Researcher: The target is a SAM-dependent methyltransferase from Spirochaeta.

Target sequence: MRLYEKLAAEYKDIFPSSREKVDFIENFLKEGELQRILDIGCASGEFACQLSSASRKITGIDLDPFMIEEAKAQSPPESDITIHFEQAEMLRFLSDSAPDRFDLVSCLGNTIVYLDGEPELNEFLCSAKKALKKQGSLIIQILNYSNPVIVPGFTFPRAETGNIEFKREYVSLEDPGELGFKTYVKDKSTGETGTDLHRHNLFSSSRIAQMAKDIGFVNTHIFGGYDGKECEKSDFFHLLVLEK

Starting binder: VTEEELNEVYQKIEKAHKELLEAMHEVYGKDPEGPGNEPEPKNESPESIERFYEAHEVYMSYWQLYKEMKKELEQ

The predicted pose of the binder on its target:
């Protein structure tokens, strides 16, 4: 098994899903009728599985094929759950989607910062709005890059299992409006290691909300956590709720 | 604005960054702990927290100055 396949297989043990996240998302879903949900950046699918029910049809997408393989392997039996996992790039998936398809689109786990600048962010917001039904919601989780801990040299809390070490840190890049997201993976049994560097764009939640208003989302709100508290400058992350 | 003056501000950024990391490590440790992605503080003394926030303000203020000077130099 290759190094990154092992990481995907153990992802749920490193980052367990929480009921609080599901409870927050459920506040934006209607009871007593079918709800169609798109989860962008679904990873190994724990959140999508926790959110699913007989009245919810969930599509989970992720760019990482090993995450999608794991999501499919861990899913409940098909007959009781209406979940579909698919390897896809988020801008292409949204642009190919029929209009008015989803009641809710989620983009959690800081996935939004992989977009290449404000032009791609604008394309994402426009395409997500098109894919949403009227009164549907787009929900985005993004790190609060105004938090003083999130600077070059910051190391995220250690993540490991008995089999995998997974280290993550921010490093400097030449553009001060960006951070390098540096990852280290080690297979403890073989000693095999991998490193990766991704450019993260430091979008602000307030700028995203303003762009969404300009695009025509009718309501925008920023929360400071999954318990629904109002956002603060000291929050580690923000949740945007953007209503079509 | 000259390139020498811009470089002098960049050197202040580097010094301020080092001081910020020291203050951050005093509050969170060099290898922070916590569930998931959010670090948990190890030292919540008011003095350590104040030093951390002040160091961050200094760091960000030099970056703001640098950006303004670079914009002027490119004109």
């Amino acid at each position: 098994m290759r190094l990154y396949e092992k990481l995907a297989a153990e992802y749920k043990d490193i980052f367990p899903s929480s009921r609080e996240k599901v409870d927050f998302i459920e506040n934006f879903l209607k009871e007593g009728e079918l709800q169609r949900i798109l989860d962008i950046g679904c990873a190994s699918g724990e959140f999508a599985c926790q959110l699913s029910s007989a009245s919810r049809k969930i599509t989970g997408i992720d760019l990482d094929p090993f995450m999608i393989e794991e999501a499919k392997a861990q899913s409940p039996p098909e007959s009781d759950i209406t979940i579909h996992f698919e390897q896809a790039e988020m801008l292409r998936f949204l642009s190919d989607s029929a209009p008015d398809r989803f009641d809710l689109v989620s983009c959690l786990g800081n996935t939004i910062v992989y977009l290449d600048g404000e032009p791609e962010l604008n394309e994402f917001l426009c395409s997500a709005k098109k894919a949403l039904k009227k009164q549907g919601s787009l929900i985005i989780q993004i790190l609060n890059y105004s938090n003083p801990v999130i600077v070059p040299g910051f190391t995220f809390p250690r993540a490991e299992t008995g089999n995998i070490e997974f280290k993550r840190e921010y490093v400097s890049l030449e553009d001060p409006g960006e951070l390098g997201f540096k990852t280290y993976v080690k297979d403890k049994s073989t000693g095999e290691t991998g490193t990766d560097l991704h450019r993260h764009n430091l979008f602000s939640s307030s700028r995203i909300a303003q762009m969404a208003k300009d695009i025509g989302f009718v309501n925008t709100h920023i929360f400071g956590g999954y318990d629904g508290k109002e956002c603060e400058k000291s929050d580690f992350f923000h949740l945007l709720v953007l209503e079509k | 604005v000259t390139e020498e003056e811009l470089n002098e501000v960049y050197q202040k950024i580097e010094k301020a960054h080092k001081e910020l990391l020291e203050a951050m490590h005093e509050v969170y440790g060099k290898d922070p702990e916590g569930p998931g992605n959010e670090p948990e503080p190890k030292n919540e003394s008011p003095e350590s927290i104040e030093r951390f926030y002040e160091a961050h303000e200094v760091y960000m203020s030099y970056w703001q100055l640098y950006k303004e000077m670079k914009k002027e130099l490119e004109q």

Modeller: All structures and outcomes here come from computation, and none has been confirmed by experiment.

Researcher: What does Asn37→Asp do in the binder's loop?

Modeller: Computed binding goes up. Asn37 hydrogen-bonds to target Arg168 and lies against Phe156. Asp keeps the Phe156 contact, adds Phe236 and forms a salt bridge with Arg168, while binder Asp31 gains one with target Arg158. A negative charge probably suits this arginine-bearing patch. This variant becomes the current lead.

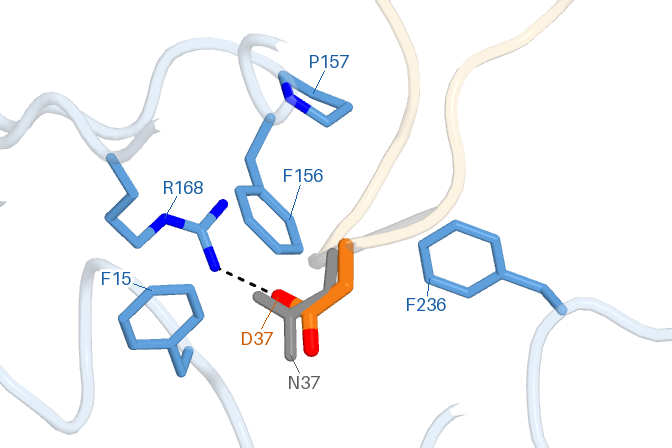
Asn37→Asp near target Phe156, Arg168 and Phe236, with the old side chain gray, the new one orange and target residues blue. Throughout, dashed lines are the polar contacts of just the one model drawn; some don't hold up in repeat predictions, and the text doesn't count them.

Researcher: And Tyr10→Arg in the first helix, with His56→Tyr in the second?

Modeller: Predicted binding is improved, and both edits carry forward. Neither residue at position 10 holds a steady contact. His56 rests on target Pro148, whereas the longer Tyr also reaches Val151 and hydrogen-bonds to the Ser146 backbone. That suggests Tyr56 contributes, though the edits are not separated.

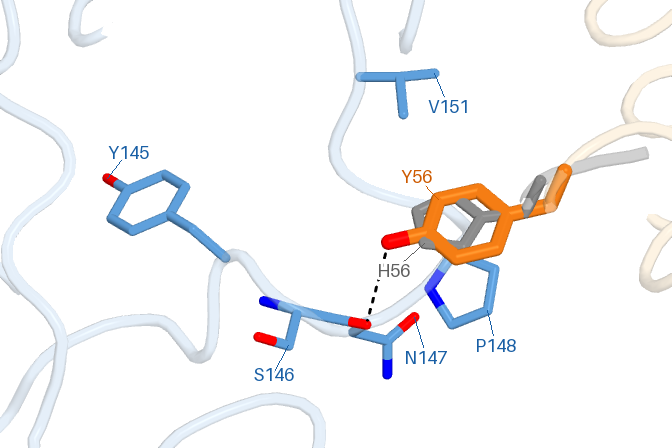
His56→Tyr beside target Ser146, Pro148 and Val151.

Researcher: What about Ile13→Val, Glu14→Met and Glu50→Ala?

Modeller: The modelled interface deteriorates sharply, so the current lead stays. None of the original helix residues touches the target steadily. Val13 now meets target Pro176, as does binder Tyr66, while binder Lys67 leaves it. Tyr66 also bonds to target Asp175, and binder Trp63 reaches Gly177. These contacts, mostly gains, don't explain the drop.

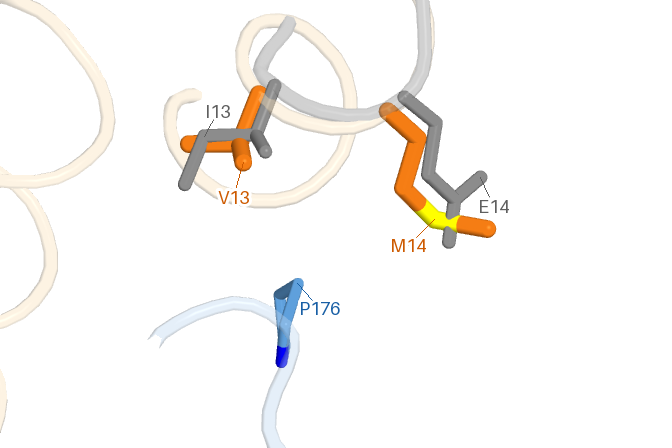
Ile13→Val and Glu14→Met near target Pro176, with the old binder laid onto the new pose.

Researcher: How does Met24→Ile fare in the first helix?

Modeller: It is inferior by the score and is not kept. Met24 touches target Val149 and Phe154, but Ile touches only Val149. The shorter, branched side chain seems to lack the reach.

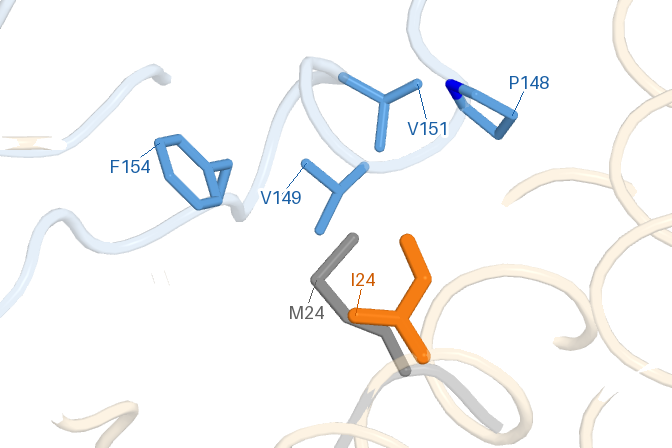
Met24→Ile facing target Val149 and Phe154.

Researcher: Suppose Tyr53→Phe and Tyr59→Phe come together in the second helix?

Modeller: Computed binding goes down steeply, with no reliable placement of the binder. In the current lead, Tyr53 sits against target Pro148, and Tyr59 grazes Val151 and Pro152. Each edit removes only a hydroxyl, and neither hydroxyl has a predicted bond to the target, so the cause is unclear.

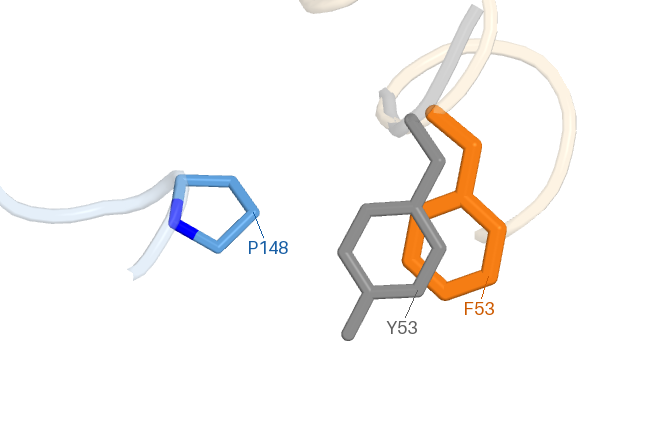
Tyr53→Phe by target Pro148, with the variant laid onto the earlier design's pose.

Researcher: What comes of Pro32→Trp in the loop?

Modeller: Predicted binding is greatly reduced. Pro32 nestles against target Thr155, but with Trp the docking becomes uncertain. Proline restricts the backbone, so the edit may loosen the loop as well as adding bulk.

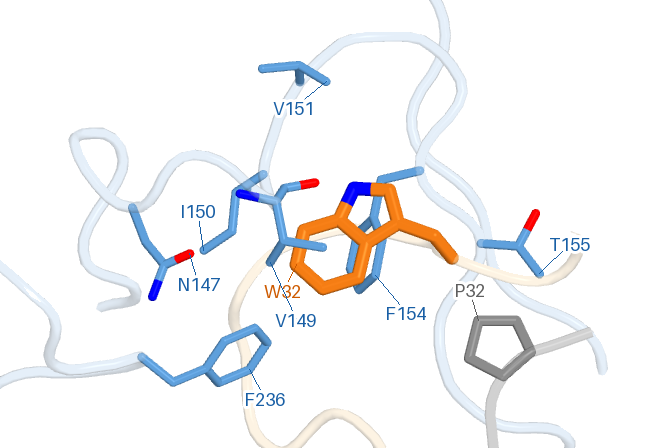
Pro32→Trp near target Phe154 and Thr155, with the variant laid onto the earlier design's pose.

Researcher: And Pro39→Met with Tyr56→Arg?

Modeller: This pair is far inferior by the score, and its position on the target is unresolved. Binder Pro39 fits against target Val149, Phe154 and Phe236, while Tyr56 covers Pro148 and Val151 and bonds to Ser146. Flexible chains may replace these rings poorly on such nonpolar surfaces, though either edit could be responsible.

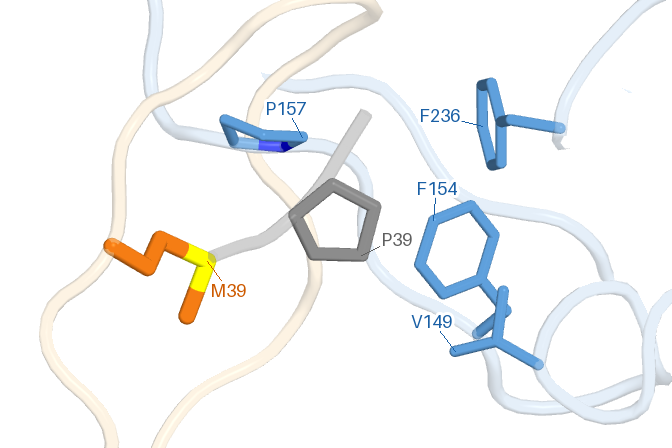
Pro39→Met near target Val149, Phe154 and Phe236, with the variant laid onto the earlier design's pose.

Researcher: What does His17→Asn do in the first helix?

Modeller: The modelled interface deteriorates badly. His17 lies against target Pro152 and hydrogen-bonds to its backbone. Asn can also donate a hydrogen bond but has no ring to pack, which may matter in this design. The variant has no dependable pose from which to check.

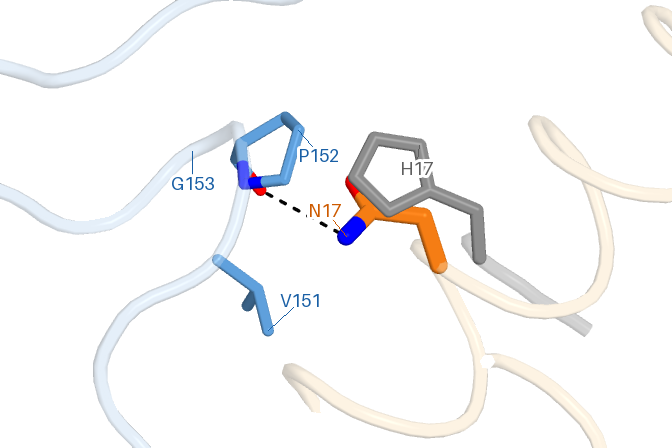
His17→Asn beside target Val151, Pro152 and Gly153.

Researcher: How about Leu21→Asp, Asp31→Lys and Asp37→Arg?

Modeller: Computed binding goes down a long way, and no convincing complex emerges. Binder Leu21 normally touches target Gly153, while the two aspartates pair with target Arg158 and Arg168. Reversing both charges plausibly turns attraction into repulsion, although the new charge at 21 may also hurt.

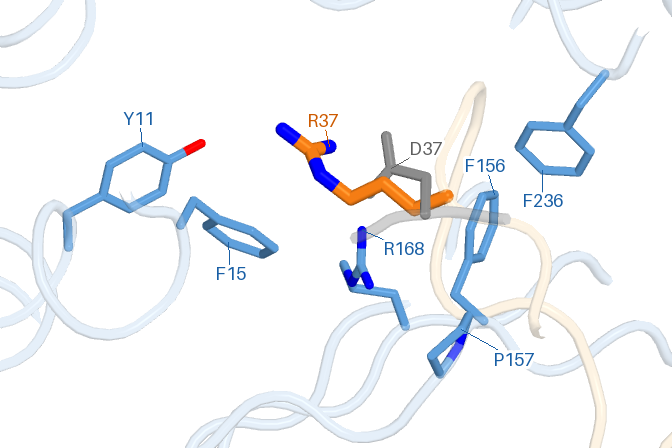
Asp37→Arg near target Phe156, Arg168 and Phe236, with the variant laid onto the earlier design's pose.

Researcher: What happens with Tyr28→Asp, Lys30→Arg and Tyr53→Asn?

Modeller: Predicted binding is much reduced, and the binder's placement is again uncertain. Its Tyr28 and Tyr53 cover target Val149 and Pro148, while Lys30 only brushes Thr155. Small polar residues probably cover that hydrophobic stretch poorly, but no single edit can be blamed.

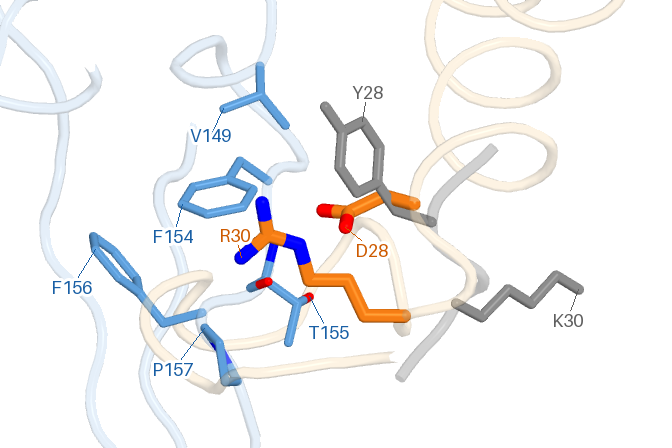
Lys30→Arg and Tyr28→Asp near target Val149 and Thr155, with the variant laid onto the earlier design's pose.

Researcher: And the loop edits Asp31→Ser, Pro32→Val and Glu33→Lys?

Modeller: By the score, the variant is far inferior. Ser31 loses the salt bridge to target Arg158, Val32 meets Pro157 instead of Thr155, and Lys33 gives up a faint touch on Pro157. Both the lost negative charge and the lost proline may contribute.

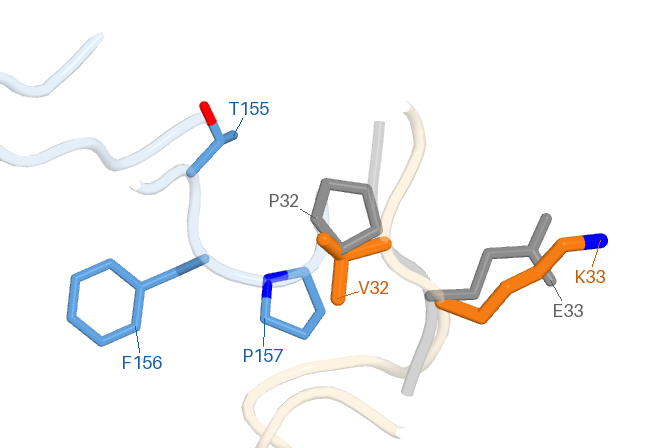
Pro32→Val and Glu33→Lys beside target Thr155, Phe156 and Pro157.

Researcher: What about Glu38→Arg with Tyr56→Leu?

Modeller: The modelled interface deteriorates severely, leaving no trustworthy pose. Binder Glu38 leans on target Phe236, and Arg there makes the loop less acidic. Leu56 is hydrophobic but cannot form tyrosine's bond to the target's Ser146 backbone. Either could account for the loss.

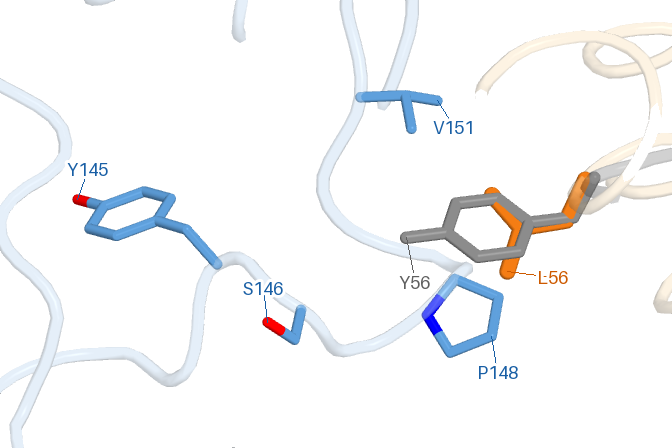
Tyr56→Leu near target Ser146, Pro148 and Val151, with the variant laid onto the earlier design's pose.

Researcher: Suppose His17→Asn and Met24→Ile are combined with Phe52→Leu?

Modeller: Computed binding goes up, and this becomes the current lead. Asn17 keeps the backbone bond to target Pro152 without the packing, Ile24 touches only Val149, and Leu52, in the second helix, keeps Pro148 but loses Val149. Elsewhere, binder Arg10 bonds to the target's Glu174 backbone and joins Ile13 against Pro176, while binder Asp37, Pro39 and Lys67 give up some packing.

Researcher: How does that square with the first two edits on their own?

Modeller: Each lowers predicted binding alone, so their effects depend on context. The smaller side chains together may let the binder settle differently, bringing its first helix toward target Pro176. Phe52→Leu is not seen alone, so the credit belongs to the combination.

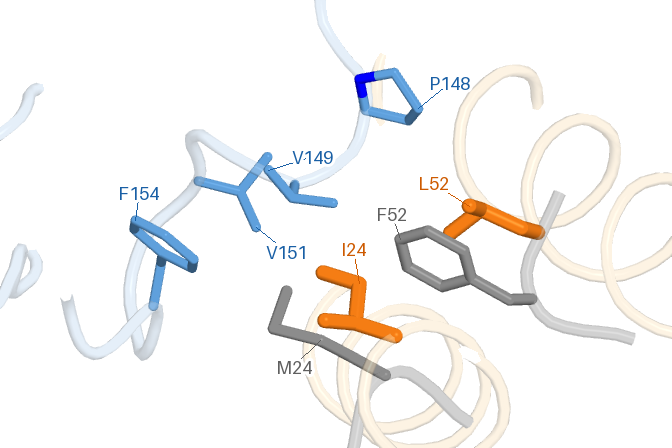
Met24→Ile and Phe52→Leu around target Pro148, Val149 and Phe154.

Researcher: What do Ile24→Gly and Lys70→Ala do?

Modeller: Predicted binding is reduced. Gly24 scarcely reaches target Val149, and Ala70, in the second helix, loses lysine's salt bridge to Asp175. Binder Arg10 and Ile13 leave target Pro176, and Trp63 leaves Gly177. New contacts from binder Leu21 to Pro152 and Leu52 to Val149 apparently don't compensate. Glycine may also weaken the helix.

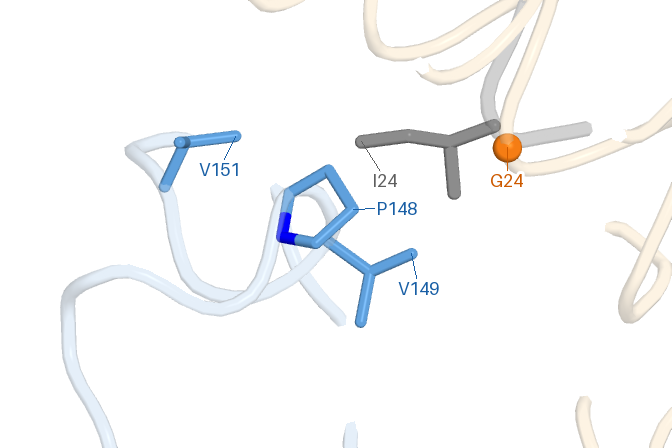
Ile24→Gly near target Pro148, Val149 and Val151.

Researcher: And Leu21→Asn in the first helix?

Modeller: Predicted binding is essentially unchanged, so Leu stays. Both residues touch target Gly153, and Asn adds a hydrogen bond to the Pro152 backbone. That bond may simply offset the lost hydrophobic surface.

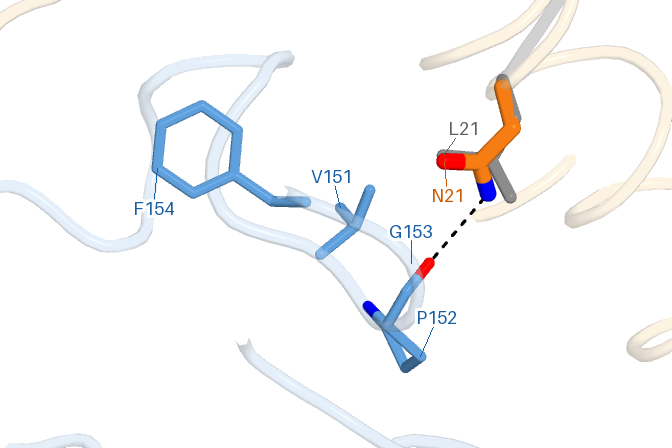
Leu21→Asn beside target Pro152 and Gly153.

Researcher: How do Glu38→Pro, Tyr59→Phe and Met60→Gln fare?

Modeller: Computed binding goes down heavily. Position 38 still touches target Phe236, position 59 still touches Val151, and 60 has no steady contact either way. However, the backbone of binder Gly36 loses its hydrogen bond to target Arg168, perhaps because Pro38 reshapes the loop. Tyr59→Phe has now appeared in two large drops, though never alone.

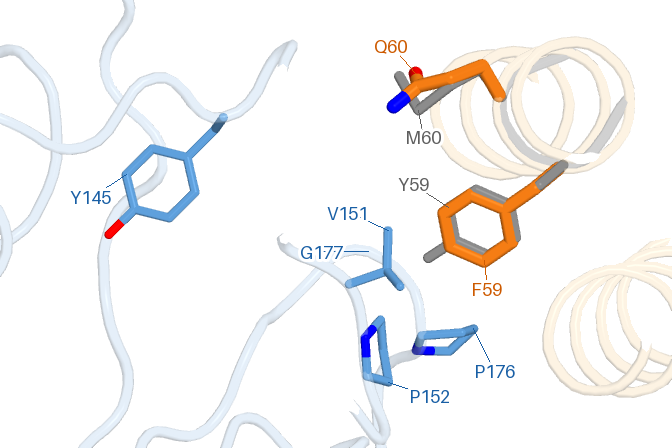
Tyr59→Phe and Met60→Gln near target Val151, Pro152 and Pro176.

Researcher: What about Asp37→Trp?

Modeller: The modelled interface deteriorates. Trp keeps the contact with target Phe156 but cannot form the salt bridge with Arg168. Binder Arg10 and Ile13 also lose target Pro176, and Trp63 loses Gly177. Together with Asn37→Asp, this suggests that charge matters more here than bulk.

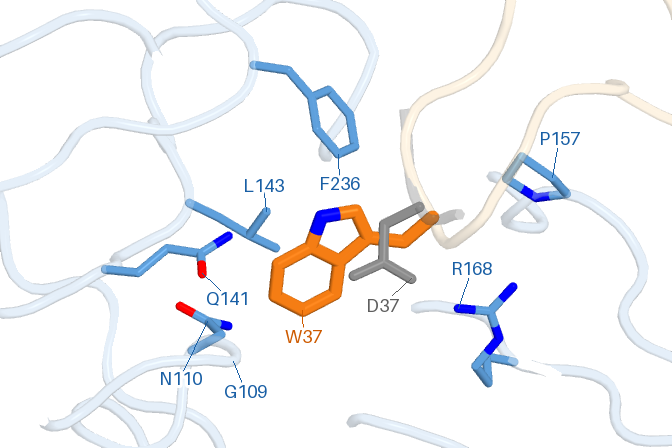
Asp37→Trp near target Pro157, Arg168 and Phe236.

Researcher: Which design is best overall?

Modeller: The one carrying Tyr10→Arg, His17→Asn, Met24→Ile, Asn37→Asp, Phe52→Leu and His56→Tyr. It is far superior to the start by the score, and its interface is predicted with confidence.

Its sequence: VTEEELNEVRQKIEKANKELLEAIHEVYGKDPEGPGDEPEPKNESPESIERLYEAYEVYMSYWQLYKEMKKELEQ

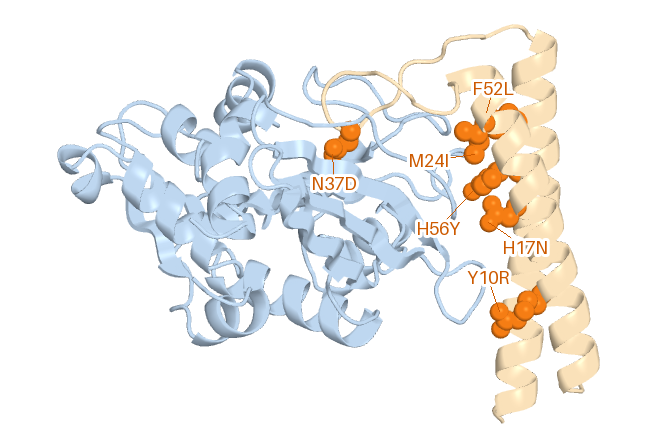
The whole final complex, with the target pale blue, the binder pale orange and side chains that differ from the start as orange spheres.

Researcher: So what does this target want from a binder?

Modeller: The predictions favor nonpolar cover for the target's loop around Pro148, Val149 and Val151, supplied by binder Leu20, Ile24, Tyr28, Leu52, Tyr53 and Tyr59. They favor hydrogen bonds to that loop's backbone, from Tyr56 to target Tyr145 and Ser146 and from Asn17 to Pro152. Binder position 21 accepts either Leu or Asn.

In the binder's loop, they favor Asp37 facing target Arg168, Pro32 on Thr155, and Glu38 and Pro39 against Phe236. The target's acidic loop around Asp175 and Pro176 is met by basic Arg10 and Lys70, along with hydrophobic Ile13 and aromatic Trp63 and Tyr66.

They disfavor trading the binder loop's acids for positive charges, replacing its prolines or removing the interface tyrosines, though much of that evidence comes from grouped edits. Smaller side chains at binder positions 17 and 24 are favored only when combined with each other and Leu52.